The target is UPF0325 protein HCH_00487 from Hahella chejuensis.

Target sequence: MTDHLKHIGVADPQRIEKYTLRTEAENDILKIYYKKEKGDLFHRSLKVKFPRLQKQLLVDSGGAKRYENTSEIAPNLLHVLDELDKITSKETEQVDVKEKILKDLRHLERVVNNKIKEIERDLDKLSSR

Starting antibody Fv, with heavy (HC) and light (LC) chains each numbered sequentially: VH: QVQLQQSGPRLVRPSQTLSLTCAISGDSDPDDAIFWNWIRQSPSRGLEWLGYTNYNVDWLNDYAVSVKSRITVNPDTSRNQFTLQLNSVTPEDTALYYCARKEGVQGFDYWGQGTLVTVSS VL: QSALTQPASVSGSPGQSITISCTGTSSDIGRYDIVSWYQQHPDKAPKVLLYYVNQRPSGVSSRFSGSKSGNTASLTISGLQAEDQADYHCSSIDSSPQIVFGGGTKLTVL

Modelled complex:
């Protein structure tokens, strides 16, 4: 489900390559980078500003109540990030599977090489008689 | 800042196509998620969102369900404007039509001056 | 019927505070923090007062404040002045997705 991405102007979530998030003053700046098209030098991107929500937080629960202002990430931004992470984590999972297969193959190569070395040592013992 | 200037006819006959133009002037960041909208207002229905087009890398259009079969919103980047086409109009389409800008999840911060369109024979 | 429900009219005296409600559903106001409010004087285009529930654009008086609880958003105008007499509209988004407006509230300053 990518309805939050559509609301900020993302037509095709499948085209998203990566995103960055930075905080400037009282805003969180989300920048979404799309996969390069044939002939492009740079990733095309979409920039969306999310104002931080101002809240008062109780910081003294003793006798006299005291409040301090805080700023929180907008809940809508959290939903957008959740949608983005699901898209990018699918690609990460595919890479992890490839890395696991390669790791298993390297392990097998190591086992085979160790056995060859064992056999070579045994052969050397036979020739010294 | 941004300014929106509307143009188009004030009288349209039933069954014809209503066409309005909204010219955009002022600076905007091409990376910003900017939605260019049409909204209309009538005494019986109040403010009614009709649809938008988006100026980012991919053109994204969406339309209100009530008019989806009859509406098109077209960008014209060479003239820095966008248009509304509403086909097969009836007297129920009589309204004050506005173009408006919306950035991402923010509200409609810039509005055109409004065009009162009457649909009658 | 409007997707968002507002009272048809409210009134108050200069100096008083008033609150205009905007009630939606769990599919719009209850799901998203994307609520905006517009002031419209006669024969004028709407002007944004608040967006994202309670954020004021530059140039909007601090007398205008907003809040949301559950499926209901509220606009509060404190220190009511004669020039506040206008129509007030709320807006949100829903999960279909559509942009939706309330029916509008006429504020009379007595």
């Amino acid at each position: 489900m990518t309805d939050h991405l559509k609301h900020i102007g993302v037509a095709d979530p499948q085209r998203i390559e990566k995103y960055t998030l930075r905080t400037e003053a009282e805003n969180d700046i989300l920048k979404i980078y799309y996969k390069k098209e044939k002939g492009d030098l740079f990733h095309r991107s979409l920039k969306v500003k999310f104002p931080r929500l101002q809240k008062q937080l109780l910081v003294d629960s003793g006798g006299a109540k005291r409040y301090e202002n805080t700023s929180e990430i907008a809940p809508n931004l959290l939903h957008v990030l959740d949608e983005l992470d699901k898209i990018t984590s699918k690609e990460t999972e595919q890479v992890d599977v490839k890395e696991k297969i390669l790791k298993d193959l390297r392990h097998l190569e190591r086992v085979v090489n160790n056995k060859i070395k064992e056999i070579e040592r045994d052969l050397d013992k036979l020739s010294s008689r | 800042q941004v300014q929106l200037q509307q143009s188009g006819p004030r009288l349209v006959r039933p069954s014809q196509t209503l066409s309005l133009t909204c010219a955009i002037s002022g600076d905007s960041d091409p990376d910003d998620a900017i939605f260019w909208n049409w909204i209309r207002q009538s005494p019986s229905r109040g403010l009614e969102w009709l649809g938008y087009t988006n100026y980012n890398v991919d053109w994204l259009n969406d339309y209100a369900v009530s008019v989806k079969s009859r509406i098109t919103v077209n960008p014209d980047t060479s003239r820095n404007q966008f248009t509304l086409q509403l086909n097969s109009v009836t007297p129920e389409d009589t309204a004050l039509y506005y173009c408006a800008r919306k950035e991402g999840v923010q509200g409609f911060d810039y509005w055109g001056q409004g065009t009162l369109v009457t649909v009658s024979s | 019927q409007s997707a968002l429900t507002q009272p048809a009219s409210v009134s108050g005296s200069p100096g008083q505070s008033i609150t205009i409600s905007c009630t939606g559903t769990s599919s719009d106001i209850g799901r998203y923090d994307i609520v905006s409010w517009y002031q419209q004087h006669p024969d004028k285009a709407p002007k944004v007062l608040l967006y994202y529930v309670n954020q004021r654009p530059s140039g909007v008086s601090s007398r205008f404040s907003g809040s949301k609880s559950g499926n209901t958003a509220s606009l509060t105008i404190s220190g009511l002045q004669a020039e506040d007499q206008a129509d007030y509209h709320c807006s949100s988004i829903d999960s279909s997705p559509q942009i939706v407006f309330g029916g509008g509230t006429k504020l009379t300053v007595l």

All structures and outcomes here come from comparing computed complexes, and none is measured.

## Round 1: LC I34Y

LC I34, in CDR-L1, rests against target N76 and is mutated to tyrosine. Put simply, LC I34Y is predicted to make the binder hold the target more tightly, and this variant becomes the current lead. The tyrosine keeps the N76 contact and also reaches target H7, while LC D33 gains a backbone hydrogen bond to N76. The longer aromatic side chain probably helps by spanning two helical parts of the target.

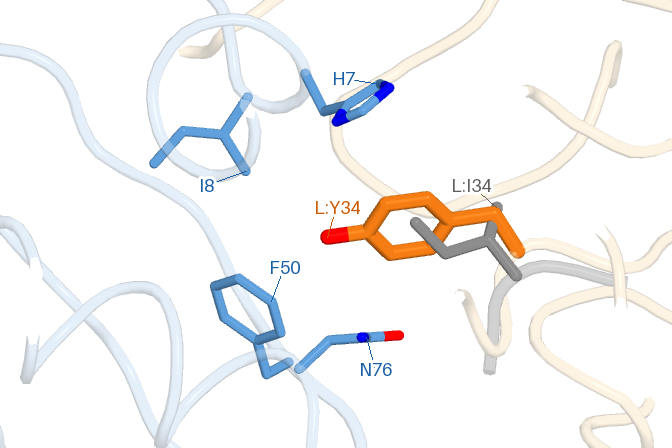
LC I34Y beside target H7, I8, F50 and N76, with the old side chain gray, the new one orange and target residues blue. Throughout, dashed lines are the polar contacts of just the one model drawn; a bond that most other predictions lack is treated as absent in the text.

## Round 2: HC L60R

HC L60, in CDR-H2, lies against target loop residues G9 and A11. Compared with the current lead, HC L60R produces equivalent predicted binding and is not kept. The arginine retains A11 and forms a salt bridge with target D12 but leaves G9, so the new charge pair may only offset lost packing.

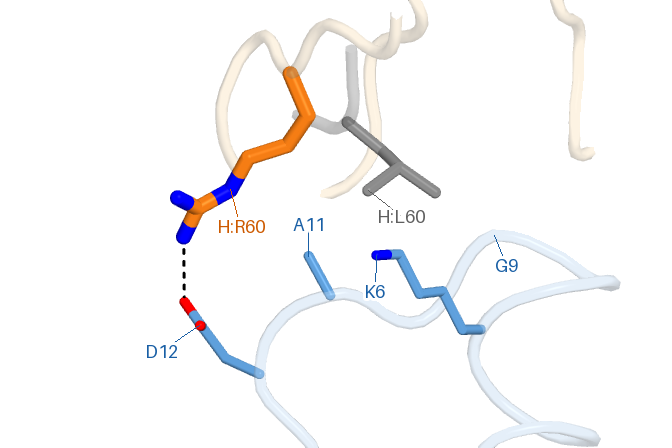
HC L60R with target K6, G9, A11 and D12.

## Round 3: HC D31Y, HC D58R, LC Y34H

HC D31 hydrogen-bonds to target S45 and pairs backbones with target K47. HC D58 contacts target A11 and forms a salt bridge with target R15, and LC Y34 spans target H7 and N76. The triple variant should bind far less tightly than the current lead, and it is dropped.

HC Y31 lies against target I29, K47 and K49, while HC D29 and D32 lose their salt bridges to K47. HC R58 pairs with target D12 instead of R15, and LC H34 keeps N76 but loses H7. Removing acids from a basic surface is a plausible cause, though the three effects cannot be separated.

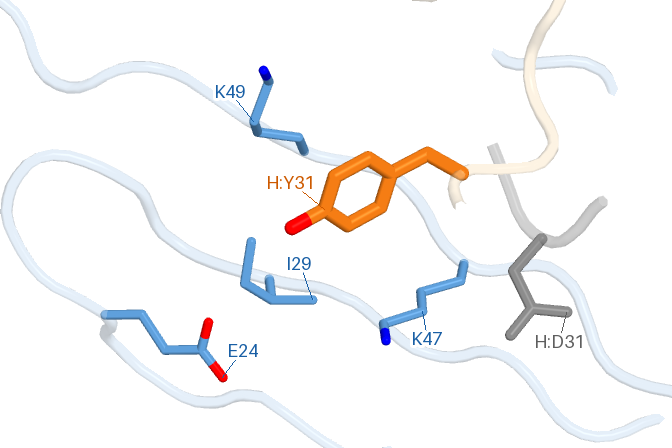
HC D31Y, with the old binder laid onto the new pose, near target E24, I29, K47 and K49.

## Round 4: HC V57Q

HC V57, in CDR-H2, touches Y34 on a target strand. When HC V57Q is modeled, the complex is about as stable as before, so the lead stands. Glutamine adds a hydrogen bond to that tyrosine, but HC D58 now sits near the like charge of target E37, which may cancel any benefit.

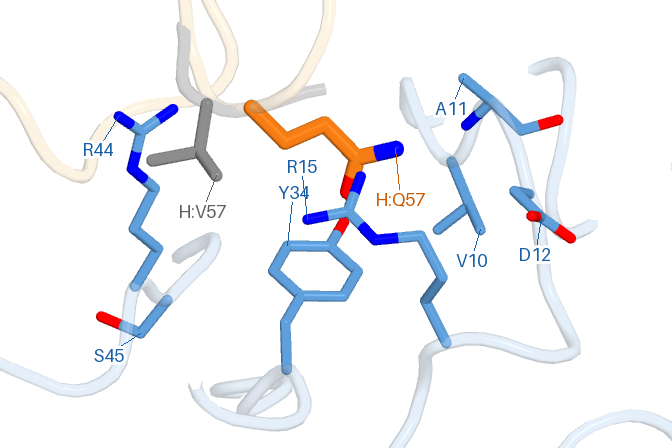
HC V57Q among target R15, Y34, R44 and S45.

## Round 5: LC P97A

LC P97, in CDR-L3, sits against target H7. Predicted binding after LC P97A is slightly stronger, and the mutation joins the lead. The alanine contacts target K6 instead, and HC N56 picks up target L46. Removing the proline ring may let the loop settle a little better along the helix.

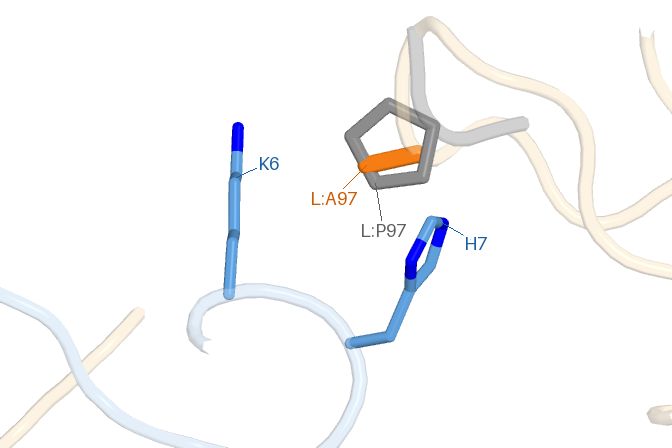
LC P97A next to target K6 and H7.

## Round 6: HC L60R

HC L60 still touches target G9 and A11, and arginine is now tried in the lead carrying LC A97. The computed effect of HC L60R is neutral for binding, and leucine stays. This time the arginine touches A11 and approaches the positive target R15 without pairing with D12. HC D62 loses its salt bridge to target K6, perhaps balanced by new hydrogen bonds from HC Y55 and N56.

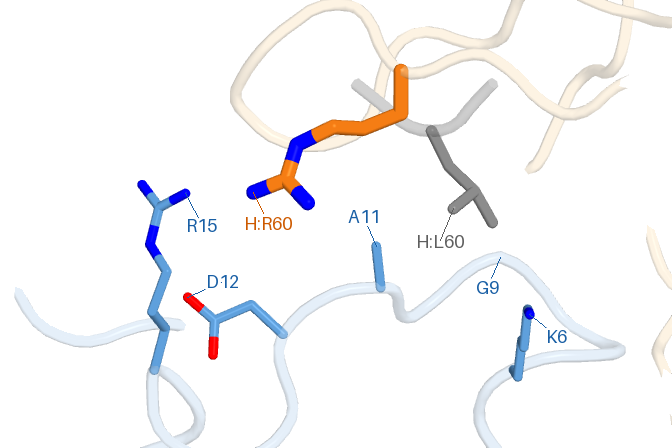
HC L60R with target G9, A11, D12 and R15.

## Round 7: HC N54I, HC L60R, LC I93E

HC N54 only grazes target G9, HC L60 covers target G9 and A11, and LC I93 leans on target H7. In short, the three mutations together are predicted to tighten binding, and all enter the lead.

HC I54 remains marginal at G9, and LC E93 scarcely reaches H7. HC R60 touches A11 and pairs with target D12, though it is close to target R15. Nearby, HC N56 hydrogen-bonds to the G9 backbone, LC S96 makes a backbone hydrogen bond to target K6, and LC A97 gains H7. Since HC L60R alone is neutral, the gain probably needs at least one of the other mutations, perhaps through small loop adjustments.

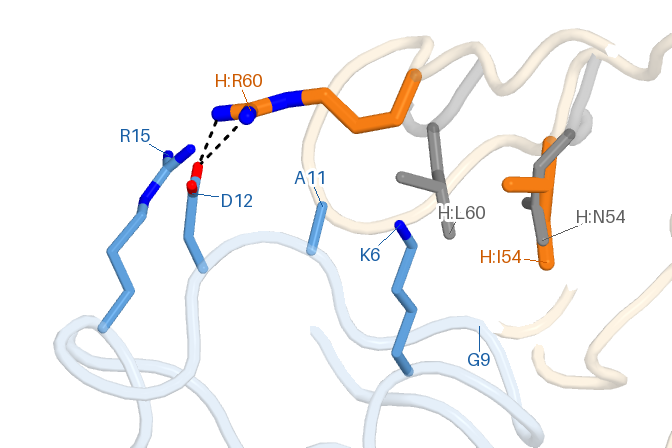
HC L60R and HC N54I near target G9, A11, D12 and R15.

## Round 8: HC F35I, HC V57M, LC D33H

HC F35 lies over target I8 and G9, HC V57 contacts target R15, Y34 and R44, and LC D33 has a backbone hydrogen bond to target N76. Against the current lead, these mutations produce looser predicted binding and are set aside.

HC I35 has no lasting target contact, whereas HC M57 adds target E37 and LC H33 adds target P75. The salt bridge from HC D58 to R15 and the hydrogen bond from LC Y52 to N76 disappear. Losing the phenyl ring is a reasonable suspect, but it is not tested alone.

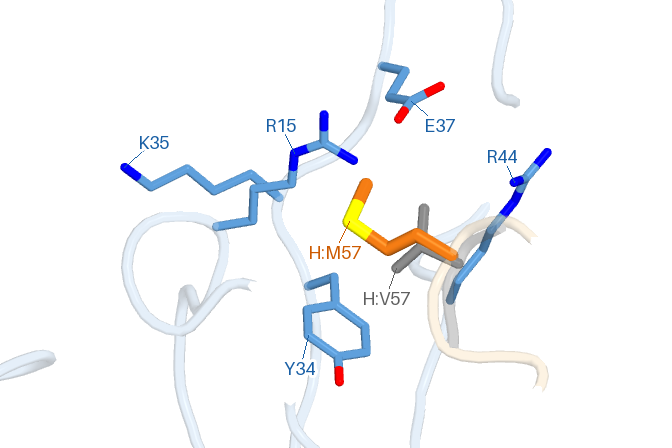
HC V57M among target R15, Y34, E37 and R44.

## Round 9: HC R60L, LC D33N, LC D94T

HC R60 touches target A11 and pairs with target D12. LC D33 and LC D94 make backbone hydrogen bonds to target N76 and H7, respectively. This variant is expected to bind less tightly than the current lead and is not carried forward.

Both backbone bonds survive, but HC L60 only brushes the target loop, and target K6 loses its links to HC D62 and LC S96. Those polar losses may explain the decline, without singling out one mutation.

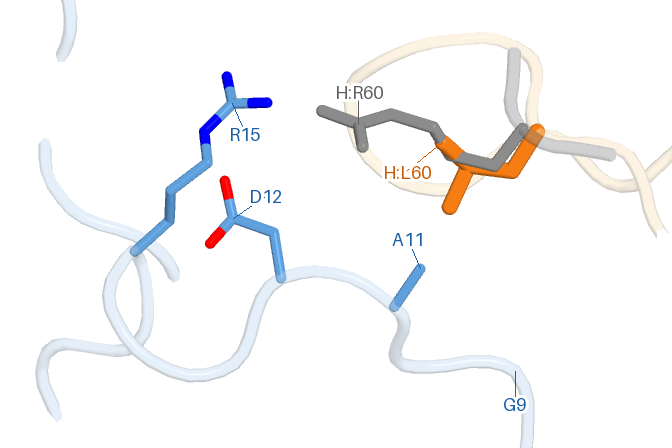
HC R60L beside target G9, A11, D12 and R15.

## Round 10: HC N56A

HC N56 hydrogen-bonds to target Y34 and the backbone of target G9. Modeling HC N56A leaves the stability of the complex essentially unaffected, and the lead is unchanged. Alanine loses both bonds but still touches the tyrosine. The bonds may be worth little more than those the asparagine could make with water.

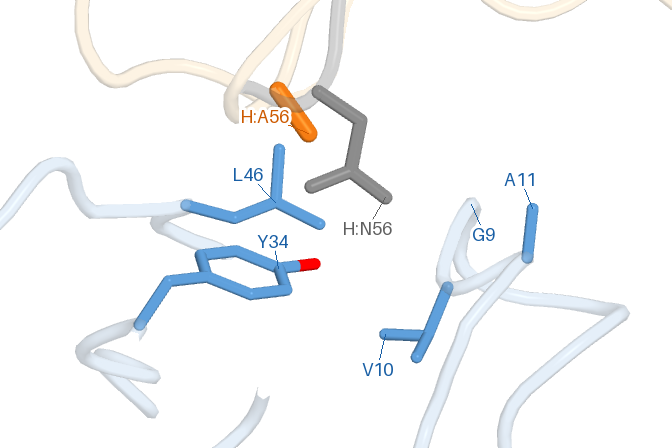
HC N56A near target G9, Y34 and L46.

## Round 11: HC P30E

HC P30, in CDR-H1, has no consistent contact with the target. Computed binding after HC P30E is about the same, so proline stays. The glutamate finds no partner either, which suggests that extra negative charge does little unless it reaches a basic residue.

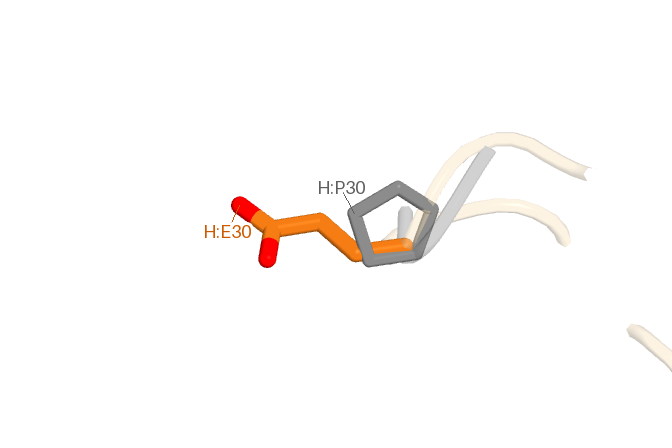
HC P30E, with no target residue close enough to draw.

## Round 12: HC R60L, LC D94T, LC A97G

HC R60 engages target A11 and D12, LC D94 bonds through its backbone to target H7, and LC A97 rests on target K6 and H7. The predicted effect of this set is neutral, and it is not adopted.

The D12 salt bridge goes, LC T94 keeps the backbone bond, and LC G97 hardly meets the helix. Round 9 shares HC R60L and LC D94T, so its decline may trace to LC D33N, unless glycine compensates here. The contacts do not settle which.

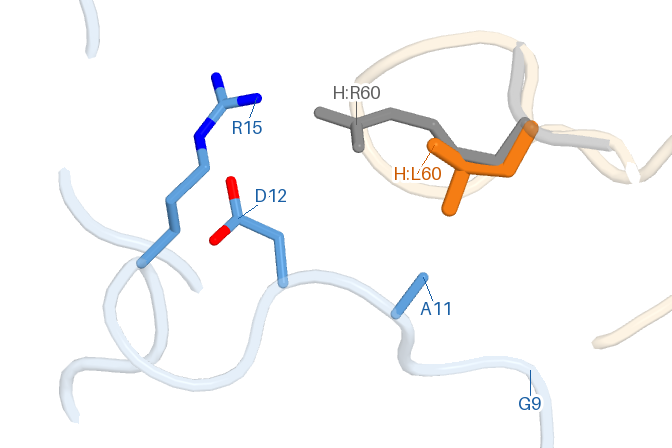
HC R60L with target G9, A11, D12 and R15.

## Round 13: HC F108L

HC F108, in CDR-H3, makes no sustained target contact. Put simply, HC F108L is predicted to leave binding much as before, and the lead stands. Leucine also stays clear of the target. HC D58 loses its salt bridge to target R15, which suggests that this pair is not essential by itself.

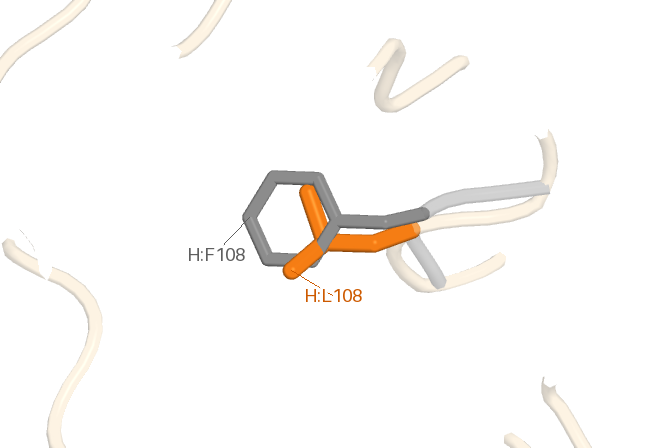
HC F108L, with no target residue within drawing range.

## Round 14: HC Y55N, LC R31K, LC A97G

HC Y55 skims target R44 and L46, LC R31 forms a salt bridge with target D3, and LC A97 touches target K6 and H7. Relative to the current lead, the combination gives equivalent modeled binding and is not kept. LC K31 preserves the salt bridge, while HC N55 and LC G97 give up contacts that apparently matter little.

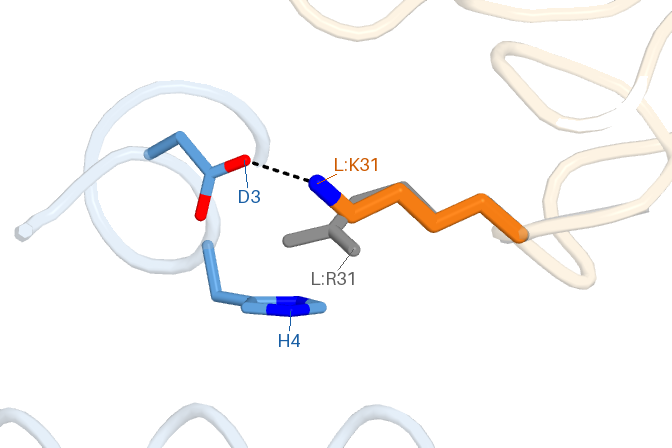
LC R31K beside target D3 and H4.

## Round 15: LC Y32T

LC Y32 hydrogen-bonds to target D3 and lies against target H4 and H7. The LC Y32T variant should bind about as well as the current lead, which keeps its tyrosine. Threonine makes only glancing contacts, LC R31 trades its D3 salt bridge for a hydrogen bond to H7, and LC D94 loses its bond to H7. The contacts do not explain why so much loss is tolerated.

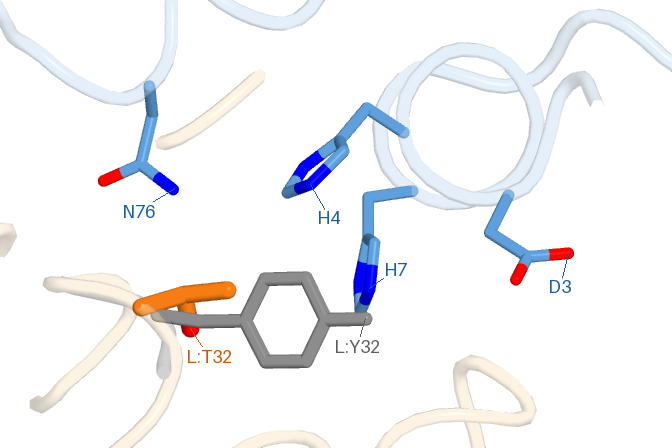
LC Y32T near target D3, H4, H7 and N76.

## Round 16: LC R31K

LC R31, the salt-bridge partner of target D3, is now mutated alone. When LC R31K is modeled, the complex is about as stable as before, and arginine stays. Lysine makes the same salt bridge, so either positive side chain seems to serve, even though LC Y32 loses its hydrogen bond to D3.

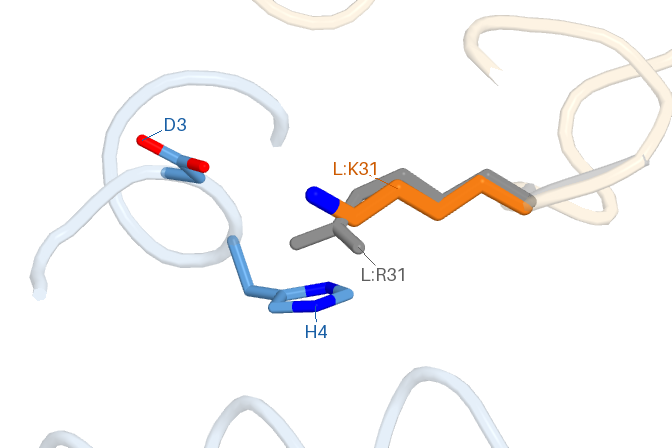
LC R31K with target D3 and H4.

## Round 17: HC A33S

HC A33 touches target L46 and pairs backbones with target K47. Predicted binding after HC A33S is about the same, and the mutation is not retained. Serine keeps both contacts and adds a hydrogen bond to the backbone of target I8, which may just repay the cost of taking its hydroxyl out of water.

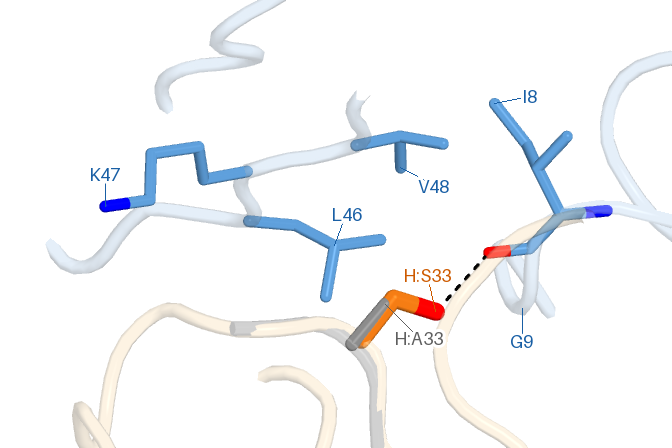
HC A33S among target I8, G9, L46 and K47.

## The final lead and what the target wants

The best design overall is the round 7 variant, carrying HC N54I and L60R with LC I34Y, I93E and P97A. It is predicted to bind far better than the starting design, and its interface is modeled with confidence.

Final sequence: VH: QVQLQQSGPRLVRPSQTLSLTCAISGDSDPDDAIFWNWIRQSPSRGLEWLGYTIYNVDWRNDYAVSVKSRITVNPDTSRNQFTLQLNSVTPEDTALYYCARKEGVQGFDYWGQGTLVTVSS VL: QSALTQPASVSGSPGQSITISCTGTSSDIGRYDYVSWYQQHPDKAPKVLLYYVNQRPSGVSSRFSGSKSGNTASLTISGLQAEDQADYHCSSEDSSAQIVFGGGTKLTVL

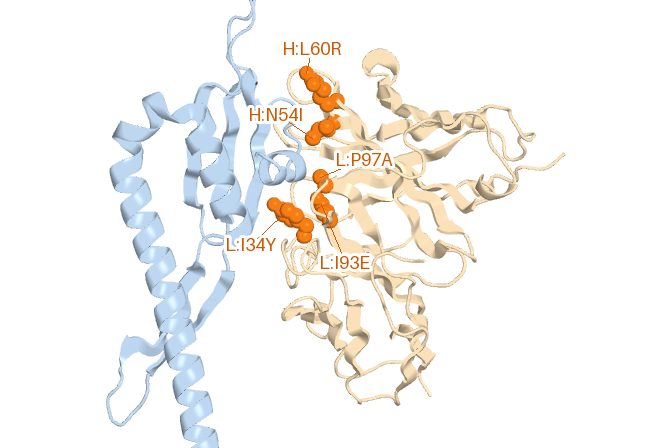
The whole final complex, with the target pale blue, the binder pale orange and side chains that differ from the start as orange spheres.

The predictions most clearly favor tyrosine at LC 34, where it reaches both target H7 and N76, and slightly favor alanine over proline at LC 97. They also favor HC I54, HC R60 and LC E93 as a group, although the arginine alone adds nothing evident.

Elsewhere, the favored interface sets acidic HC D29, D31 and D32 against target K47 and K31, with a small residue at HC 33 pairing with the target strand. HC F35 covers target I8 and G9, HC V105 and LC Y52 offer nonpolar surface to target F50 and P51, and arginine or lysine at LC 31 meets target D3.

Single mutations at HC 30, 56, 57 and 108 and at LC 32 are tolerated, and an extra hydrogen bond does not by itself improve predicted binding. The predictions argue against replacing the acids at HC 31, HC 58 and LC 33, or shrinking the aromatics at HC 35 and LC 34, though these warnings rest mostly on mutations made in combination.